# A nanobody at the strand and helices of Arabidopsis ORC2

The surface covered by this nanobody centred on a β-strand of origin of replication complex subunit 2 (ORC2) from Arabidopsis thaliana. The strand offered backbone hydrogen bonds, while nearby helices and loops presented both hydrophobic and charged side chains. All structures and effects on binding described here were computed, not measured.

Target sequence: MEDIENIEEDEYGFSRNYFLAKELGGASKRSAHKLSDIHIVDEQELRETASTIEMKHSKEISELMSDYKTMYSKWVFELRCGFGLLMYGFGSKKALVEDFASASLTDYSVVVINGYLPSVNLKQVLLALAELLSELLKCKRKSSGSLSKGQETFPSRSMDDILSFLHGPQSGDKDCFICVVVHNIDGPALRDPESQQTLARLSSCSHIRLVASIDHVNAPLLWDKKMVHKQFNWLWHHVPTFAPYNVEGVFFPLVLAQGSTAQTAKTAAIVLQSLTPNGQNVFKILAEYQLSHPDEDGMPTDDLYSASRERFFVSSQVTLNSHLTEFKDHELVKTKRNSDGQECLNIPLTSDAIRQLLLDLNQ

Starting nanobody: QVQLQESGGGLVQPGGSLRLSCAASGFTFSYYAMYWVRQAPEKGLEWVSTISTGGGSTYYADSVKGRFTVSRDNAKNTLYLQMNSLKPEDAAQYYCARGEPGFYILTKAPRYMDVRGQGTQVTVSS

Co-folded model of the target and the binder:
Amino acid sequence: MEDIENIEEDEYGFSRNYFLAKELGGASKRSAHKLSDIHIVDEQELRETASTIEMKHSKEISELMSDYKTMYSKWVFELRCGFGLLMYGFGSKKALVEDFASASLTDYSVVVINGYLPSVNLKQVLLALAELLSELLKCKRKSSGSLSKGQETFPSRSMDDILSFLHGPQSGDKDCFICVVVHNIDGPALRDPESQQTLARLSSCSHIRLVASIDHVNAPLLWDKKMVHKQFNWLWHHVPTFAPYNVEGVFFPLVLAQGSTAQTAKTAAIVLQSLTPNGQNVFKILAEYQLSHPDEDGMPTDDLYSASRERFFVSSQVTLNSHLTEFKDHELVKTKRNSDGQECLNIPLTSDAIRQLLLDLNQ
Amino acid sequence: QVQLQESGGGLVQPGGSLRLSCAASGFTFSYYAMYWVRQAPEKGLEWVSTISTGGGSTYYADSVKGRFTVSRDNAKNTLYLQMNSLKPEDAAQYYCARGEPGFYILTKAPRYMDVRGQGTQVTVSS
Repeated sequence: MEDIENIEEDEYGFSRNYFLAKELGGASKRSAHKLSDIHIVDEQELRETASTIEMKHSKEISELMSDYKTMYSKWVFELRCGFGLLMYGFGSKKALVEDFASASLTDYSVVVINGYLPSVNLKQVLLALAELLSELLKCKRKSSGSLSKGQETFPSRSMDDILSFLHGPQSGDKDCFICVVVHNIDGPALRDPESQQTLARLSSCSHIRLVASIDHVNAPLLWDKKMVHKQFNWLWHHVPTFAPYNVEGVFFPLVLAQGSTAQTAKTAAIVLQSLTPNGQNVFKILAEYQLSHPDEDGMPTDDLYSASRERFFVSSQVTLNSHLTEFKDHELVKTKRNSDGQECLNIPLTSDAIRQLLLDLNQ
Repeated sequence: QVQLQESGGGLVQPGGSLRLSCAASGFTFSYYAMYWVRQAPEKGLEWVSTISTGGGSTYYADSVKGRFTVSRDNAKNTLYLQMNSLKPEDAAQYYCARGEPGFYILTKAPRYMDVRGQGTQVTVSS
């Protein structure tokens, strides 16, 4: 193995040590605030550095991936023992985890969750797992005593009911499990407490095993002690890949190797494309205002309402507020006060990113 | 409008080959796992193959394993199925399908498959 660690500057070790410190010492408010500030400035510098590393060291990176392949059998053994696998390290881990699943989990059902997307329908994931588990245990036709109620009620069951089914005593065969791969368990689709609670309960099912990746230094803040020690039961694997975030980076602002300004604008455009046409047009008014007034702290909310109503994109303040709530929920817009104390709306993107976003929306 | 359009079917002799294409539009193709399914007369839909979002992982039904190859070109928004050593049992209407956004089943037929196109007919006759 070539000495890849000697090529890595001590600065890249910061993320690894930060994850370890947070895991051992617990959360810190100052760390979260400082990390947010570092993300904006450091991301651009880190992206440029990561691209340079990949160009210079492609052979060494390929040898590193080959070394990870030698660990696949150990990872399968750990899954069979009941552990969750948590992959962390610099660079996209998507290709590595997919290669592991396709090479070593061929005898298992594998469900892949893309946590880097804006949303994931976890109820549908649970329904799919319930169906797979029923097939796996081969008991769907022979349990005559309580059988008749199970299949007809799956689509109507609450998530709690489906999870209870997954937890039920099913079989004594401990080598019989379904693997759930979660790309970016810390991603926007999954970072809310309810989603994490659902995944933790899923992880505690005897026939379910998780393999997950994380990229945010604050990922351990998603879990309390019960989730970590009794439900997820993580084994932490440091697997730096130095791979670009070609897929994840479109949706998910990562600490390292985030894309260019155009990739940030593409992430916003994808979210906006999921919104109504009137919502998109309201956003365009704000974006054009911000480009025309670079010295201002954003567009006053009253001005946005007036402009949107004049163009018939909204009929009431209630309708505008609905769109604004959606923008804020997706982090497309922030509220701030100008020097006069008026509430203003601001798109937290550079002018170049906003221009690219408008070009993408007009396609 | 989400659109999937299959092409490339036709009449072929047993042992022959065909290459099916599926042109996708109206959505971000690269973010979805894609599937090939088929329907023979008087039968339900049968899953044929799965391909991951990036094309790095492929899976096949046992009945076609080793004979069919799925691929995708995300720059062209196109899904392909190369079918070799065709058998009379492969005769069917072939469809491409889009998976549910956000998750997919890597090694088995998915619970949900979004079939939108007319399909393309594959006929195998001696």

Residues were numbered sequentially along each chain, without an antibody scheme. At the start, CDR3 residues G102, Y104 and L106 paired backbone to backbone with target N114, V112 and V110. Between them, binder F103 and I105 rested against the target, while CDR1 and CDR2 made outlying contacts.

## 1. T50I/S57T/R111S

In CDR2, T50 made no lasting contact and S57 grazed target E98 and S102. R111 in CDR3 lay against target L127 and A128, hydrogen-bonded to Q124 and formed a salt bridge with E131. In this variant, predicted recognition of ORC2 was about equal to that of the starting design, which remained the current lead.

Positions 50 and 57 gained nothing, S111 lost the arginine's contacts, and binder Y31 left target I270. The arginine may have contributed less than its contacts implied, as often happens with exposed salt bridges.

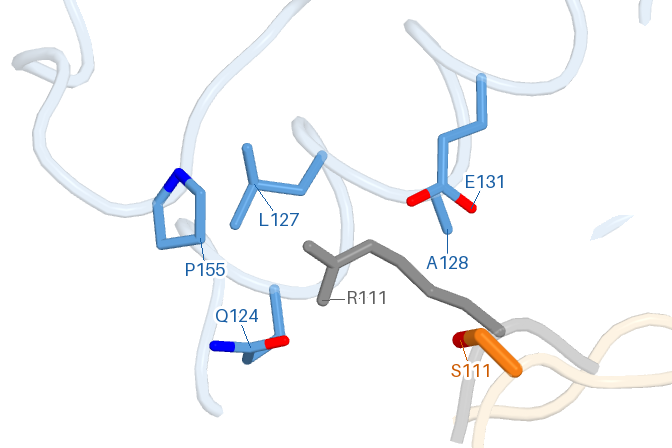
R111S near target Q124, L127, A128 and E131, with the old side chain gray, the new one orange and target residues blue. The close-ups each come from a single predicted structure, whose polar contacts are dashed; some don't hold up in repeat predictions, and the text doesn't count them.

## 2. Y104S

Y104 in CDR3 paired with the backbone of target V112 and also packed against that residue. The model suggested that Y104S left affinity about where it was, and the mutation was not kept.

Serine preserved the backbone bond but lost the packing. The pose shifted, bringing CDR1 against target K266 and Q363 and parting binder F103 from target I113. The main chain probably mattered more here than the ring.

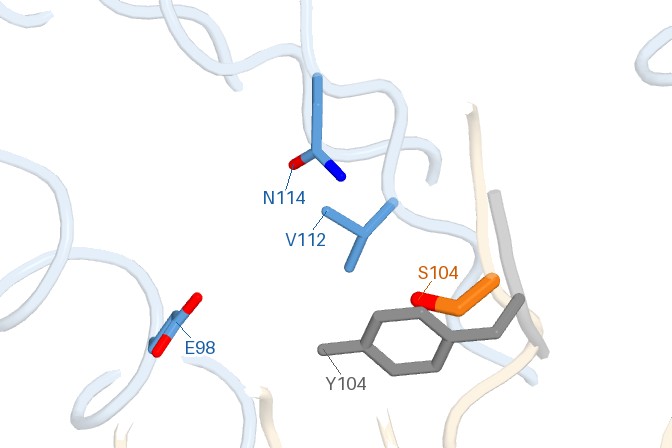
Y104S beside target E98, V112 and N114.

## 3. Y31W/G102F/F103Q

Y31 in CDR1 rested on target F251 and I270. In CDR3, G102 paired with target N114, and F103 nestled against target I113, Q124 and V125. With these mutations, ORC2 was predicted to find the nanobody a far looser partner, and they were discarded.

No reliable pose emerged, so new contacts could not be assigned. Crowding at the glycine or loss of the phenylalanine's hydrophobic packing were plausible causes, but neither was isolated.

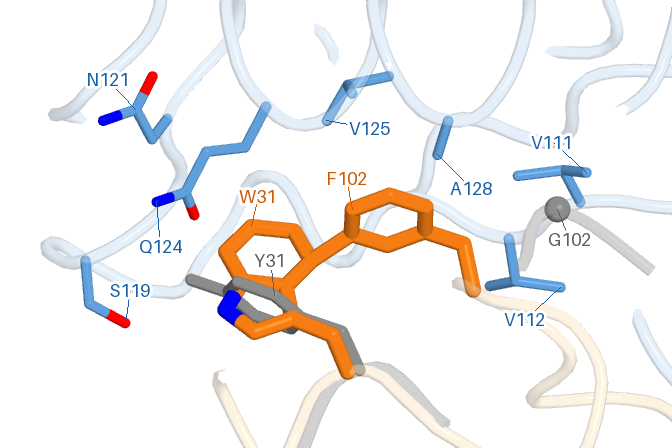
G102F and Y31W, with the old binder laid onto the new pose and target V111, V112, Q124 and V125 drawn.

## 4. S57T/A61K/Y112W

Binder S57 only brushed target E98 and S102, while framework A61 and CDR3 Y112 had no stable contact. Computed recognition of this variant's target was slightly improved, and the variant became the current lead.

T57 hydrogen-bonded to the backbone of target E98 and packed against S102, whereas binder K61 and W112 found no steady partner. The closer fit to the helix may have helped, though the three mutations were not separated.

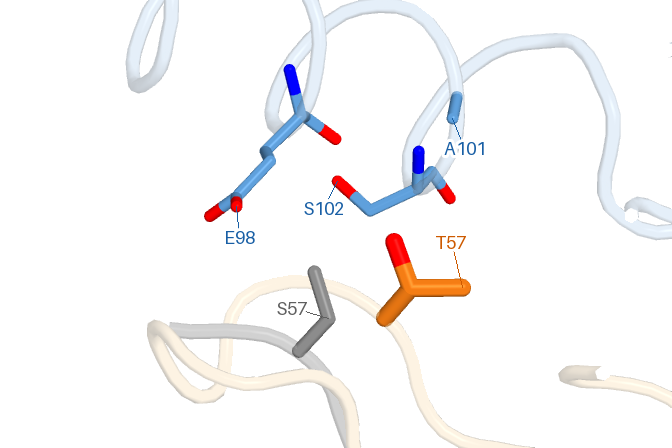
S57T beside target E98, A101 and S102.

## 5. Y31L/T57I/R111S

Binder Y31 lay on target F251, T57 engaged target E98 and S102, and R111 met target L127, A128 and E131. The model suggested that the combination left affinity higher than before, and it was carried forward.

In a shifted pose, L31 still met target F251, I57 packed against target E98, and S111 hydrogen-bonded to target E131. Binder Y59 gained target T106, while T53 lost its bond to target K94. Aliphatic packing apparently suited positions 31 and 57, but the gain belonged to the set.

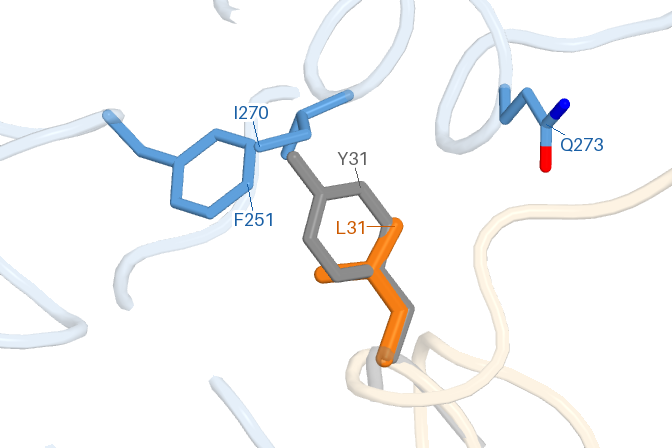
Y31L near target F251, I270 and Q273, with the old binder laid onto the new pose.

## 6. G54S

G54 in CDR2 had no persistent contact. With G54S engineered in, ORC2 was expected to find the nanobody an essentially unchanged partner, so glycine stayed.

S54 hydrogen-bonded to target E98. As the pose moved, other hydrogen bonds formed, but binder Y59 lost its packing against target T106 and S111 its bond to target E131. Gains and losses may have cancelled.

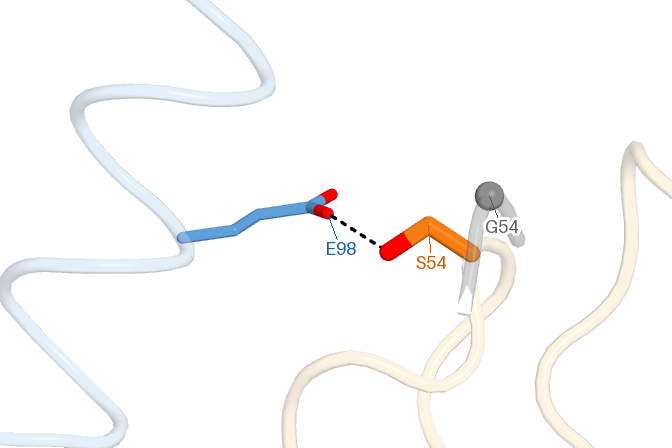
G54S beside target E98.

## 7. T53D

In the current lead, T53 of CDR2 made no steady contact. In the T53D variant, predicted recognition was improved, and the mutation was adopted.

D53 formed a salt bridge with target K94 and hydrogen bonds with target N114 and Y116. The pose shifted, costing binder K108 its packing against target L132 and S111 its bond to target E131. The new polar contacts or the altered seating presumably outweighed both these losses and the nearby like charge of target E98.

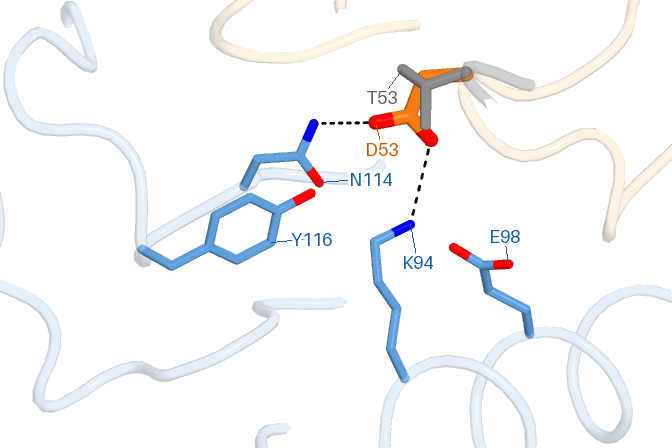
T53D among target K94, E98, N114 and Y116.

## 8. S30D/D53T/I57V

S30 in CDR1 had no stable partner, D53 held target K94, N114 and Y116, and I57 lay against target E98 and S102. The model put affinity slightly lower than before, and the current lead stood.

D30 formed a salt bridge with target K266, V57 kept the isoleucine's contacts, and T53 merely grazed target K94. Binder L31, K108 and S111 also gained contacts, which may have partly offset the loss of the aspartate.

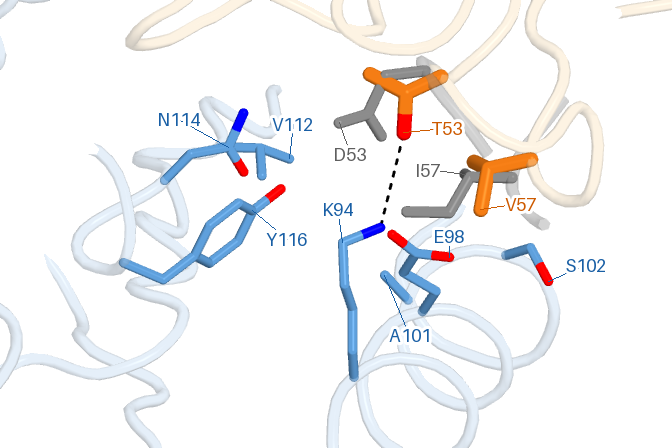
I57V and D53T near target K94, E98, S102, N114 and Y116.

## 9. T28R/D53T/I57V

T28 in CDR1 packed against target I270 and hydrogen-bonded to Q273, while binder D53 and I57 had the contacts just described. ORC2 was predicted to find this variant a looser partner, and it was set aside.

In a shifted pose, R28 only brushed target F251, T53 lost the aspartate's bonds, and V57 retained target E98 alone. Since the previous variant shared both CDR2 mutations, the larger setback probably reflected T28R, the absence of S30D, or both.

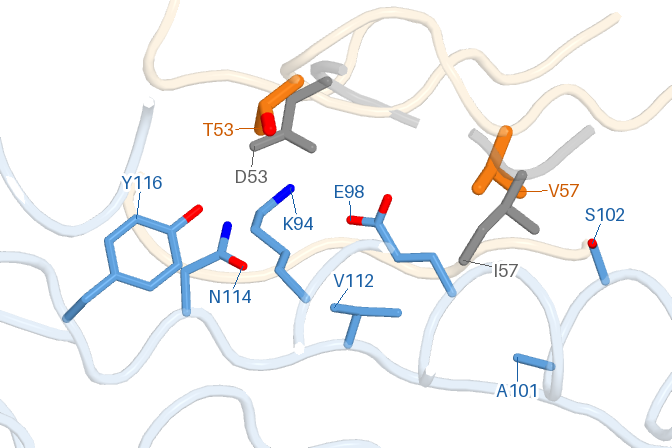
D53T and I57V with target K94, E98, S102, N114 and Y116.

## 10. D53L

Binder D53 bonded to target K94, N114 and Y116 but sat close to the acidic E98. In the D53L variant, modelled recognition was improved, making it the current lead.

L53 touched target N114 and Y116 only lightly, so its own contacts did not explain the gain. Elsewhere, binder L31 reached target I270 and T107 engaged target V110, although binder P101 lost a bond to target N114. Relief of charge repulsion and a lower cost of shedding water were possible reasons.

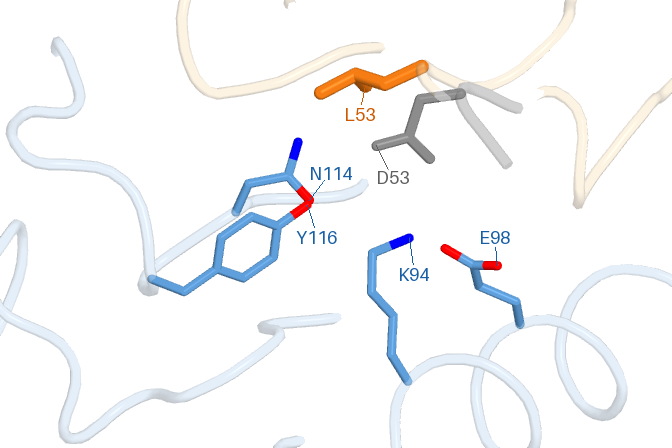
D53L among target K94, E98, N114 and Y116.

## 11. L53T/I57V/A109K

Binder L53 skimmed target N114 and Y116, I57 rested on target E98 and S102, and A109 in CDR3 had no lasting contact. The model suggested that these mutations left affinity far lower, and they were not kept.

T53 made only glancing contacts, V57 retained target E98, and K109 found no partner. Binder Y59 lost its packing against target T106, and S111 a backbone bond to target E131. These modest changes did not readily explain so large a drop.

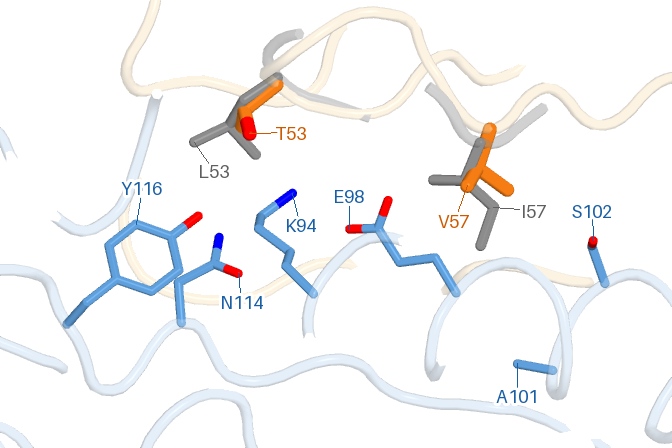
I57V and L53T near target K94, E98, S102, N114 and Y116.

## 12. L31M/G102R/W112Y

Binder L31 lay against target F251 and I270, G102 paired with target N114, and W112 by now rested on target L127 and A128. ORC2 was expected to find this variant a far looser partner, and the current lead was retained.

R102 kept the backbone pairing, reached target S119, V120 and Q124, and formed a salt bridge with E326. However, the pose shifted: M31 met target V250 and F251, Y112 moved to target T276, and binder Y59 and T107 lost contacts. Accommodating the arginine may have displaced the nanobody, although its effect was not isolated.

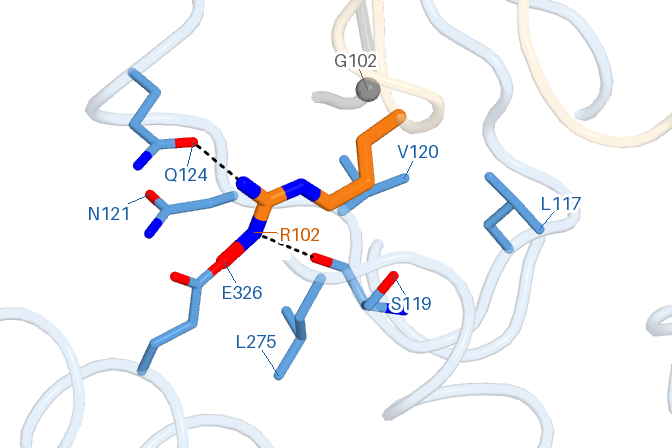
G102R with target S119, V120, Q124 and E326.

## 13. I57V

I57 in CDR2 packed against target E98 and S102. In the I57V variant, predicted recognition was improved over the current lead, which it replaced.

V57 touched only target E98, and the pose shifted. The smaller side chain may have let CDR2 settle more comfortably against the helix, though no new contact accounted for the gain. Valine thus seemed an unlikely cause of the setbacks in variants 8, 9 and 11.

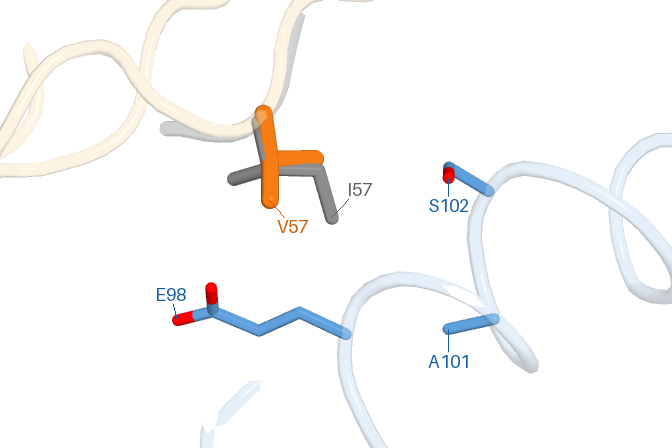
I57V beside target E98, A101 and S102.

## 14. L53T/V57I/K108R

Binder L53 grazed target N114 and Y116, and V57 met target E98. K108 in CDR3 lay along target L132 and E135, forming a salt bridge with the latter. The model left this variant's affinity far lower than before, and it was dropped.

T53 hydrogen-bonded to target K94, I57 regained target S102, and R108 bridged to target E131 as well as E135. Yet the pose shifted, and binder Y59, S111 and W112 each lost a contact. Because two favourable mutations had been undone, the arginine could not be singled out.

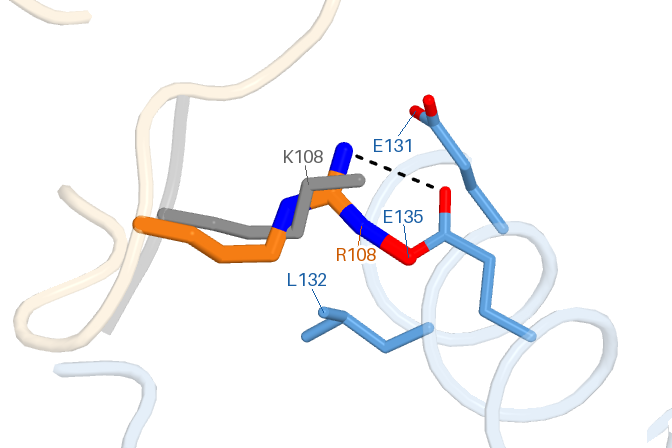
K108R beside target E131, L132 and E135.

## 15. T28I/L53T/A109K

Binder T28 hydrogen-bonded to target Q273 through both backbone and side chain, L53 skimmed target N114 and Y116, and A109 had no steady partner. ORC2 was predicted to find this variant a far looser partner, and the current lead stood.

None of the new residues made lasting contact. In the shifted pose, binder Y104 and L106 gained contacts, but Y59 left target T106 and I105 left target V111. Losing the CDR1 hydrogen bonds together with the leucine probably unsettled the interface.

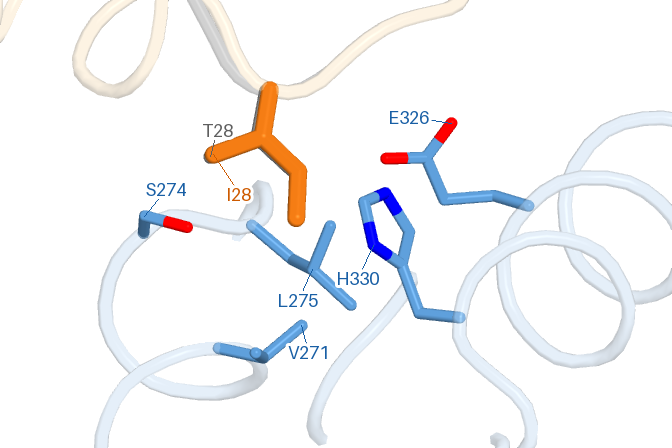
T28I with target V271, S274 and L275, the old binder being laid onto the new pose.

## The resulting design

The best design was variant 13, which carried Y31L/T53L/S57V/A61K/R111S/Y112W. It was predicted to bind far better than the starting nanobody, and its interface was modelled with confidence.

Final sequence: QVQLQESGGGLVQPGGSLRLSCAASGFTFSLYAMYWVRQAPEKGLEWVSTISLGGGVTYYKDSVKGRFTVSRDNAKNTLYLQMNSLKPEDAAQYYCARGEPGFYILTKAPSWMDVRGQGTQVTVSS

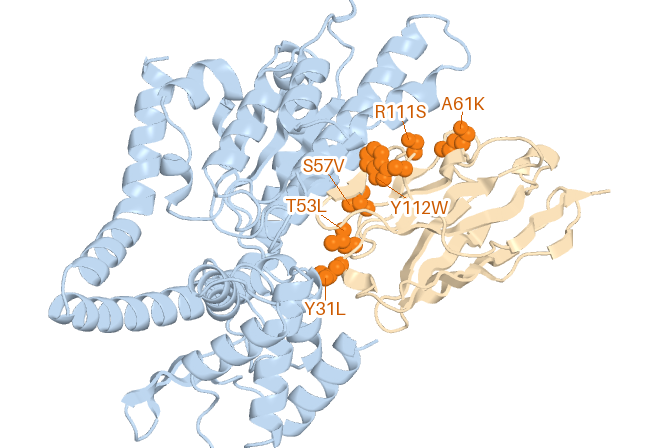
The final complex, with ORC2 pale blue, the nanobody pale orange and side chains that differ from the start as orange spheres.

## What ORC2 wanted from a binder

The predictions favoured a CDR3 that paired with the target strand through the backbones of positions 102, 104 and 106, supported by T107. Hydrophobic F103, I105 and W112 covered the adjacent target helix, K108 met target E135, and a small polar S111 sufficed at target E131. Binder position 104 tolerated serine.

In CDR2, single mutations favoured leucine over aspartate and aspartate over threonine at 53, and valine over isoleucine at 57, while Y59 held target T106. In CDR1, the preferred design offered a hydrogen-bonding T28 to target Q273 and a hydrophobic L31 to target F251 and I270.

The predictions argued against bulky replacements for binder G102, replacement of T28 and a return to threonine at 53, although each was seen only alongside other mutations. Extra salt bridges were no guarantee of better predicted binding, particularly when the pose shifted and established contacts were lost.